# Designing a minibinder against an aminoglycoside phosphotransferase

A surface that mixes oily side chains with exposed backbone poses a chemical problem: a partner must fit the nonpolar groups while compensating any polar groups it pulls away from water. The site considered here, on aminoglycoside 3'-phosphotransferase from Sphingomonas rubra, presents such a mixture to a 70-residue minibinder.

Target sequence: MIDADGAWLLMSALAGQTAYQCLADATSAVARGEVVDALARDLSALHALPAAECPLDSGAAVRLVQARARIDAGLVDEDDFGEARAGWDAEQVWDELTRLRPRDDDRVVTHGDYSLDNILMANGRVVGLIDLGRVGMADRYQDLAILADCLDEFDDDLRDRLFATYGIAEPDTDRLDFHLCLDEMF

Starting binder: GIVEVDLDNLEEFMEGFTPKQRHVVSRAAAIFRLYLKQHPDWRMFVELPEPDEDTDDENGGIRTMFLEKQ

Modelled complex:
């Protein structure tokens, strides 16, 4: 039954595939590269949005205060740390954050959790963004680090392709690592 | 359930929301208002909790908010 309520429109749109499904289902490296190009273009467009009216600062300084509070309250789940930090405790990750902390950040509109499962695609294009609860003004590497990390499961060259298509000739690996370490604290 | 966010009548849309729900929805609306005006084939939705669900979390029980191209 076709229902004109928003529920039917949502069901129709959610029938699209996640970006993860698109990559997993792709049958060639060329097809996976095209998915990454679409993701990079969508993310670049998101980060180009005019930011003048966003009141929510999610930059590194704000996030580090939140991370410290979570450590002090015993809320960090050290058993869920990613492979690169497996076996670390929260204070070791905090020390790494301090070492890697960027001297500045560029503030753009970020999704805040731009993972392959939060992006819907159809016909080679992004058609939906899910989990908008972490949107805010932050360094573009907040989103780039999460997306790049998700791509590591697939072809080795997809990370490079992401940055080339997004428009970053020399990715800042310390900034990528900073944002991944920061994500471990939440 | 899932409902479309009424950006043109946002205060009316949020009548009956808890303070946390109002904060979460207003935040996303403020960020994407211009984008959605420039892209009329996209819309914003929120998945509100069922009436009997616990809403004492950081998002007031909102499961997700999303943008979707029509």
């Amino acid at each position: 039954m076709i229902d004109a309520d928003g529920a039917w429109l949502l069901m129709s749109a959610l029938a699209g595939q996640t970006a993860y499904q698109c990559l997993a289902d792709a049958t060639s490296a060329v097809a996976r590269g095209e998915v990454v190009d679409a993701l990079a273009r969508d993310l670049s467009a998101l980060h180009a949005l005019p930011a003048a009216e966003c009141p929510l600062d999610s930059g590194a300084a704000v996030r580090l205060v939140q991370a410290r509070a979570r450590i002090d309250a015993g809320l960090v789940d050290e058993d869920d740390f990613g492979e690169a930090r497996a076996g670390w405790d929260a204070e070791q990750v905090w020390d790494e954050l301090t070492r890697l902390r960027p001297r500045d950040d560029d503030r753009v509109v970020t999704h805040g959790d731009y993972s392959l499962d939060n992006i819907l695609m159809a016909n080679g294009r992004v058609v939906g963004l899910i989990d908008l609860g972490r949107v805010g003004m932050a360094d573009r590497y907040q989103d780039l680090a999460i997306l790049a990390d998700c791509l590591d499961e697939f072809d080795d060259d997809l990370r490079d392709r992401l940055f080339a298509t997004y428009g970053i000739a020399e990715p800042d690996t310390d900034r990528l690592d900073f944002h991944l370490c920061l994500d471990e604290m939440f | 359930g899932i409902v479309e966010v009424d950006l043109d009548n946002l205060e009316e849309f949020m009548e009956g929301f808890t303070p946390k729900q109002r904060h979460v929805v207003s935040r996303a609306a403020a960020i994407f208002r211009l984008y959605l005006k420039q892209h009329p084939d996209w819309r914003m939705f929120v998945e509100l909790p069922e009436p009997d669900e616990d809403t004492d979390d950081e998002n007031g029980g909102i499961r997700t908010m999303f943008l979707e191209k029509q």

All structures and binding effects described here are model predictions, and none is an experimental finding. Each candidate makes substitutions in the working design, the best binder so far, and is compared with it.

## 1. G1M and E47D

What follows from G1M at the start of the binder's first strand and E47D in its second?

Prediction: Computed binding goes up. Neither position holds a steady contact with the target before or after, and binder I31 loses its packing against target V109, so the contacts do not explain the gain. Both substitutions enter the working design.

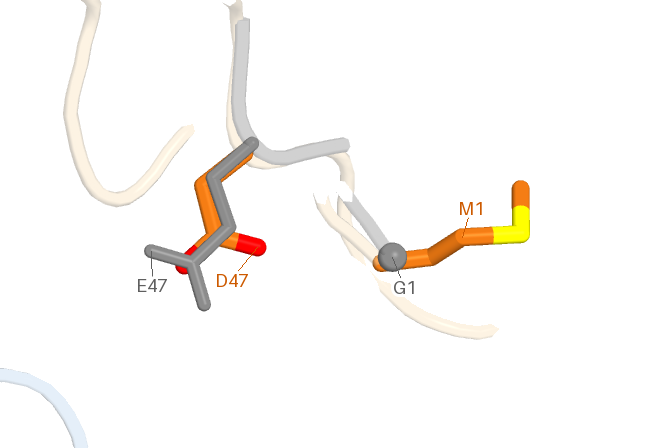
G1M and E47D, with old side chains gray and new ones orange; target residues, blue in close-ups, are too distant to appear here. Here and below, any dashes link polar atoms that lie close in one sampled model; the discussion ignores those that don't recur across predictions.

## 2. E68Q

How does removing a negative charge from the third strand with E68Q affect the design?

Prediction: The modelled interface improves. Glutamate lies against target L14 and hydrogen-bonds to the backbone of target A15. Glutamine keeps the packing and bonds to the backbone of target A13 instead. Its amide can donate a hydrogen bond as well as accept one, which may suit this stretch of backbone. E68Q is carried forward.

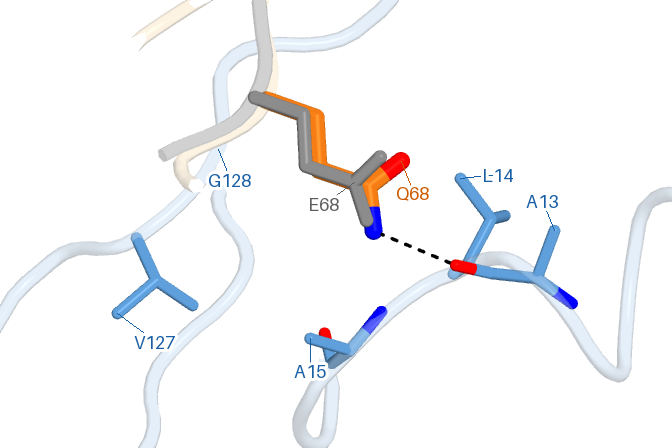
E68Q with target A13, L14, A15, V127 and G128.

## 3. E53D

Does shortening an acidic loop residue with E53D matter?

Prediction: Computed binding is essentially unchanged. Neither side chain engages the target steadily, and the working design stays as it is.

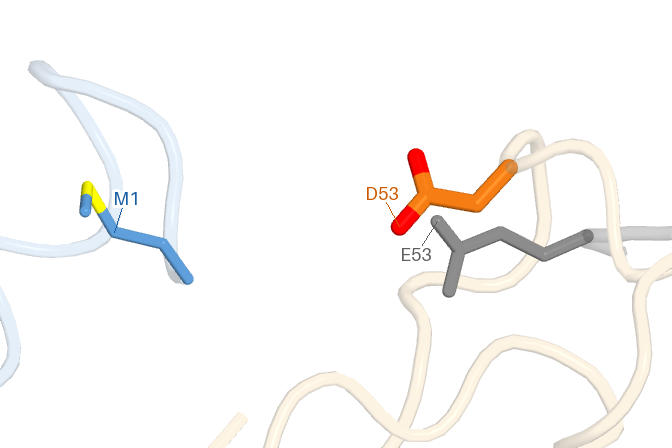
E53D with target M1.

## 4. E50L

What if E50L replaces another loop glutamate with a hydrophobic residue?

Prediction: The calculation has no clear preference. Leucine, like glutamate, finds no lasting partner on the target, so its oily surface probably goes unused. It is not kept.

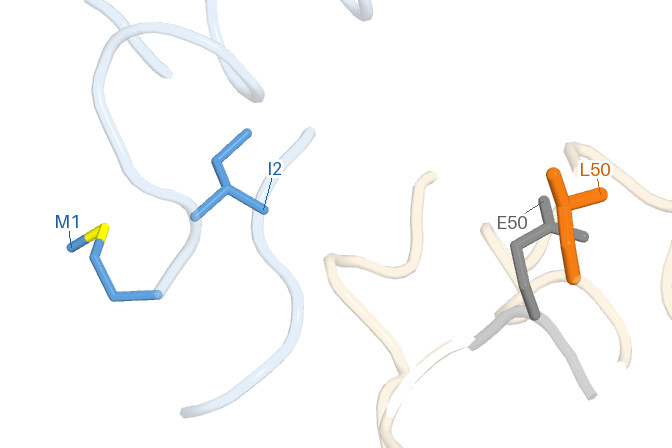
E50L with target M1 and I2.

## 5. A30M and E53M

What do methionines do in the second helix, through A30M, and in the loop, through E53M?

Prediction: Computed binding holds level. Binder A30 only grazes target C54, whereas M30 reaches target P55 and L56. Binder position 53 stays out of steady contact. The added packing brings no evident benefit, and neither substitution is retained.

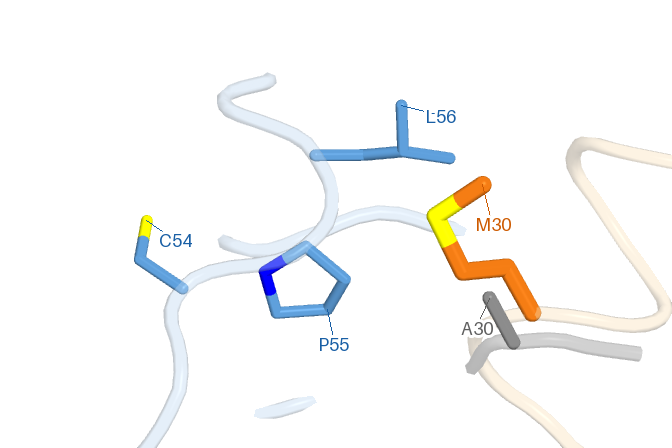
A30M with target C54, P55 and L56.

## 6. R27Y and E53Y

How does the binder fare with R27Y in the second helix and E53Y in the loop?

Prediction: This candidate is disfavored by the calculation. Binder R27 rests against target L56 and hydrogen-bonds to target S58 and the V135 backbone. Tyrosine keeps the L56 and S58 contacts but trades the V135 bond for packing. Binder Y53 makes no steady contact, while binder T64 newly meets target I2.

The lost bond could matter, as could an aromatic ring in the loop, but the pair does not separate these possibilities. Both substitutions are dropped.

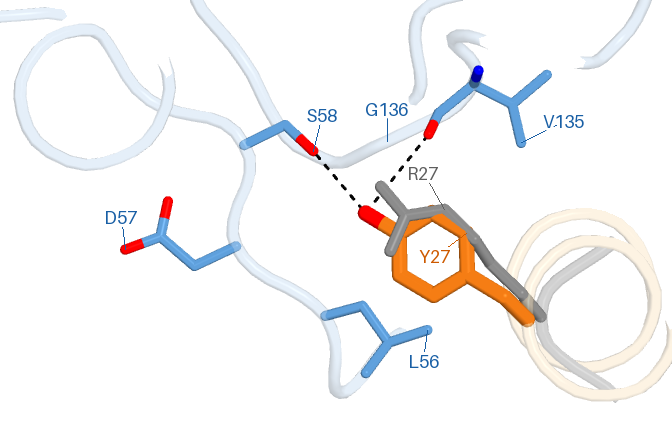
R27Y with target L56, D57, S58, V135 and G136.

## 7. Y35F and T64V

What happens when Y35F in the second helix and T64V in the third strand each remove a hydroxyl group?

Prediction: Computed binding goes up sharply. Binder Y35 contacts target L49, while F35 nestles among target L46, L49 and L129. Binder T64 merely brushes target D131, while V64 packs against target L132 and forms backbone hydrogen bonds with D131 and L132.

The pose also shifts. Binder I2 gains contact with target A7, binder R27 bonds to the target L56 backbone, and binder I31 exchanges target G136 for V109. Binder F32 leaves target L46 and V135.

Phenylalanine plausibly suits the leucine cluster, and valine favors a strand conformation, but neither can be credited alone. Both join the working design.

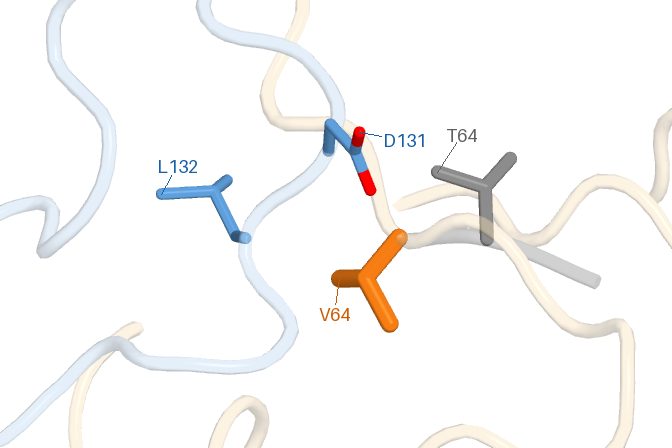
T64V with target D131 and L132.

## 8. R27T and W42L

What comes of smaller side chains, with R27T in the second helix and W42L in the second strand?

Prediction: The modelled interface deteriorates markedly. Threonine still touches target L56 but lacks arginine's hydrogen bonds. Binder W42 spans target V126, V127 and G128, whereas leucine has no steady contact. Other contacts rearrange, including the loss of packing between binder F66 and target L129.

Losing tryptophan's broad ring is a plausible cause, although this candidate does not isolate it. The working design is unchanged.

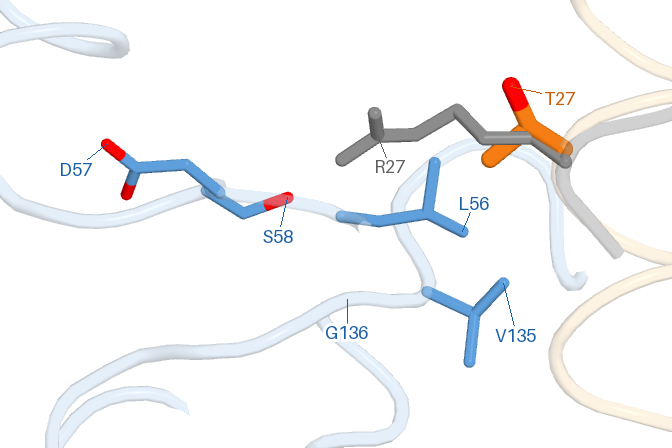
R27T with target L56, D57, S58, V135 and G136.

## 9. R27K and Q68P

What is the effect of R27K together with Q68P in the third strand?

Prediction: Computed binding goes down. Lysine keeps the packing against target L56 and the bond to the V135 backbone, but loses arginine's other hydrogen bonds. In the shifted pose, binder Q68 pairs backbone to backbone with target V127. Proline retains only the packing there. It has no backbone NH to donate, so interrupted strand pairing is a likely cost. Neither substitution is kept.

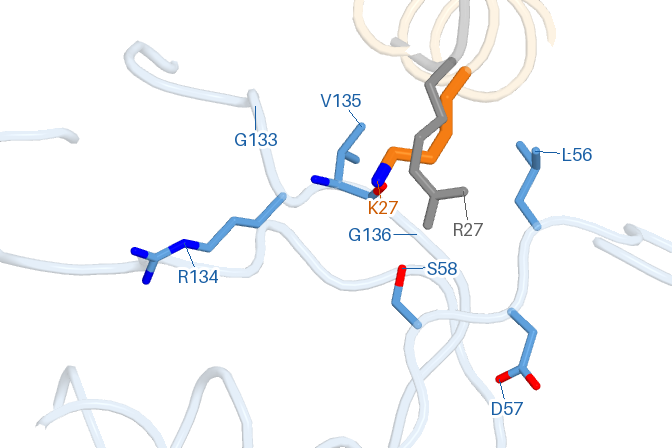
R27K with target L56 to S58 and G133 to G136.

## 10. I31K and Q70E

How does the design respond to new charges from I31K in the second helix and Q70E at the C-terminus?

Prediction: The calculation strongly disfavors this candidate. In the working design, binder I31 sits against target L56, V109 and V135, and binder Q70 touches target L14. The altered binder cannot be placed reliably, so its contacts are unknown. Burying lysine in a nonpolar patch would be expected to be costly, though Q70E may contribute. Both are discarded.

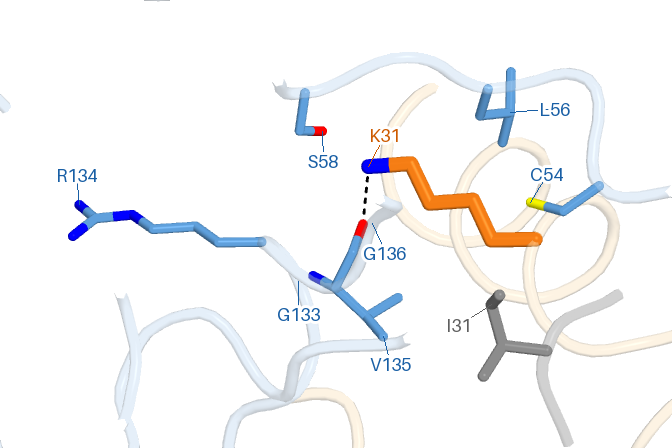
I31K with target C54, L56, S58 and G133 to G136.

## 11. R27F and Q68K

What if R27F removes a positive charge from the helix while Q68K adds one to the strand?

Prediction: Computed binding stays about the same. Phenylalanine gives up arginine's hydrogen bonds and lies against target L56 and V135. Binder K68 preserves both the packing and the backbone bond with target V127, consistent with the main chain mattering most here. The working design stands.

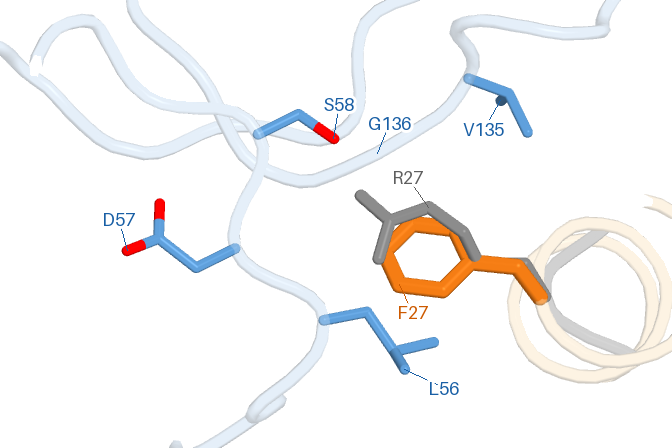
R27F with target L56, D57, S58, V135 and G136.

## 12. R27G

What happens when R27G removes the side chain altogether?

Prediction: The calculation rates the two designs about equally. Glycine loses the hydrogen bonds and scarcely reaches target L56. Elsewhere, binder I31, F45 and Q70 gain contacts, while binder I2 and M65 lose some.

Arginine therefore appears dispensable, perhaps because other contacts compensate. This points toward W42L and Q68P as the costlier members of their pairs, without proving it. R27G is not adopted.

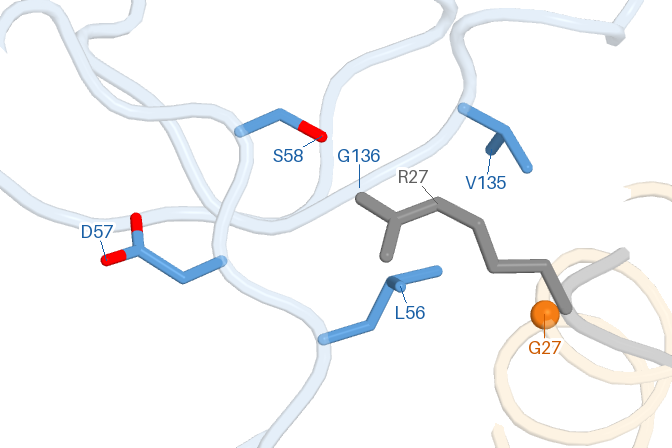
R27G with target L56, D57, S58, V135 and G136.

## 13. R63Q and F66W

How do R63Q and F66W, both in the third strand, play out?

Prediction: There is little change in computed binding. Binder R63 skims target I130 and D131, while Q63 settles against D131. Binder W66 keeps phenylalanine's backbone bond to target L129 and its packing with L129 and L132, and also reaches V135. Binder M65, however, loses target M11. The larger ring seems tolerated, but the pair is not carried forward.

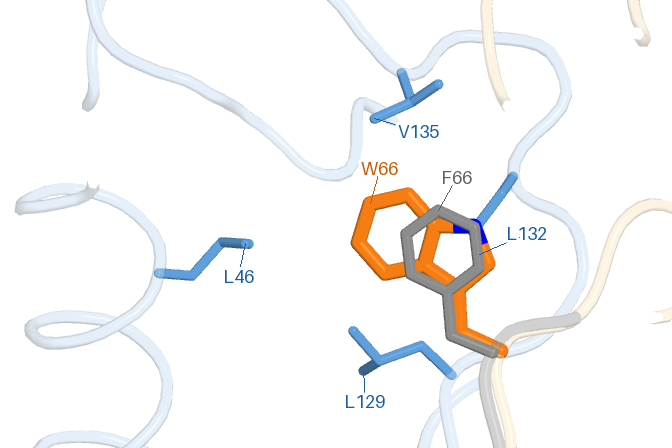
F66W with target L46, L129, L132 and V135.

## 14. F35N and N59Q

What results from F35N in the second helix combined with N59Q in the loop?

Prediction: The modelled interface deteriorates. Where binder F35 meets target L46, L49 and L129, asparagine only grazes L49. Binder F66 also loses its packing against target L129. Binder N59 has only glancing contact with target D131 and G133, while Q59 hydrogen-bonds to the former and packs against the latter.

The loss at the leucine cluster probably outweighs these new loop contacts. Both substitutions are set aside.

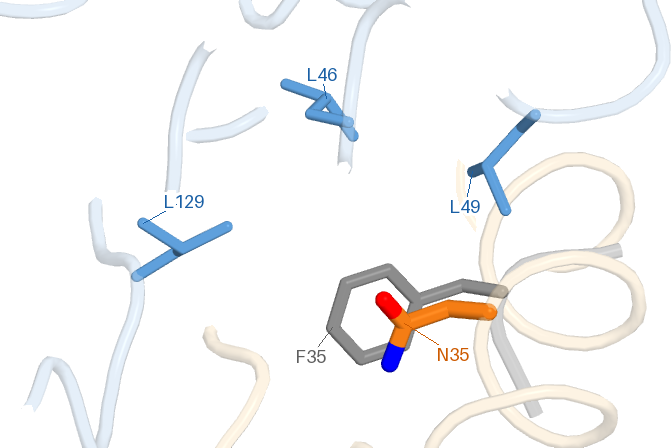
F35N with target L46, L49 and L129.

## 15. R27K and Q68E

How does R27K fare when paired with Q68E?

Prediction: The candidate is neither favored nor disfavored by the calculation. Lysine stays against target L56 and replaces arginine's hydrogen bonds with a bond to the target G133 backbone. Binder E68 keeps the pairing and packing with target V127 and adds a salt bridge to target R125. Binder I2 and M65 lose target A7 and M11, respectively.

Because R27K is shared with candidate 9, the decline there most likely comes from proline. Neither substitution is retained.

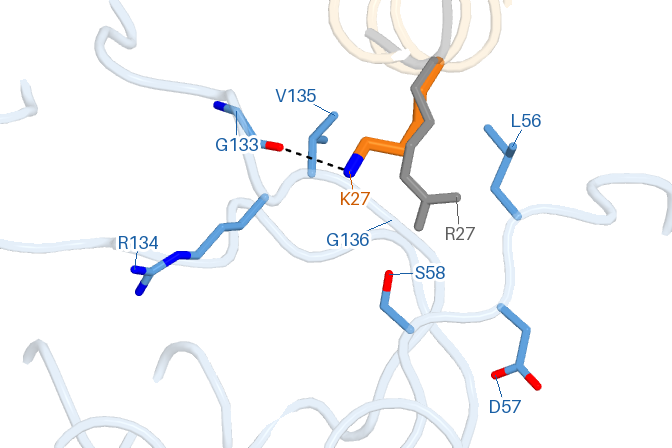
R27K with target L56 to S58 and G133 to G136.

## The final design

The best design overall is candidate 7, which carries G1M, Y35F, E47D, T64V and E68Q. Its computed binding is far better than that of the starting binder, and its interface is predicted with confidence.

Final binder: MIVEVDLDNLEEFMEGFTPKQRHVVSRAAAIFRLFLKQHPDWRMFVDLPEPDEDTDDENGGIRVMFLQKQ

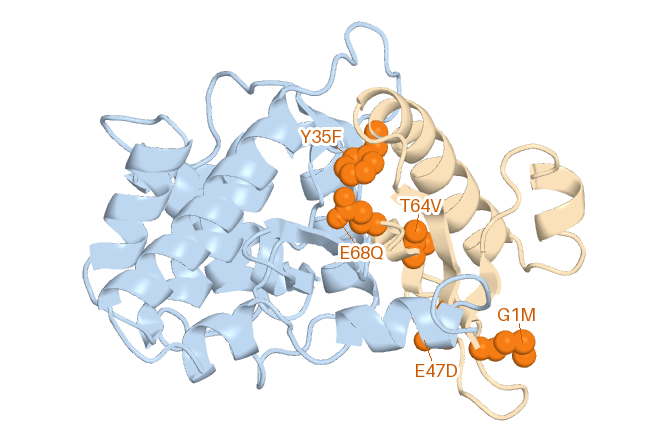
The final complex, with the target pale blue, the binder pale orange and side chains that differ from the start as orange spheres.

## What this target wants from a binder

The predictions favor a binder strand paired with the target's backbone: binder V64 with target D131 and L132, binder F66 with target L129, and binder Q68 with target V127. Valine suits position 64 and an aromatic ring suits 66. Position 68 accepts glutamine, lysine or glutamate in the final pose.

They also favor nonpolar packing around that strand. Binder I31 supplies an aliphatic side chain for target L56, V109 and V135, binder F35 a ring for the leucine cluster, and binder W42 a broad face over target V126 to G128. Binder position 27 is fairly permissive despite its hydrogen bonds, and the changes tried at 30, 50 and 53 offer no predicted gain.

The calculations argue against proline at binder position 68 and, on the less certain evidence of paired substitutions, against lysine at 31, a small polar residue at 35 and a smaller side chain at 42.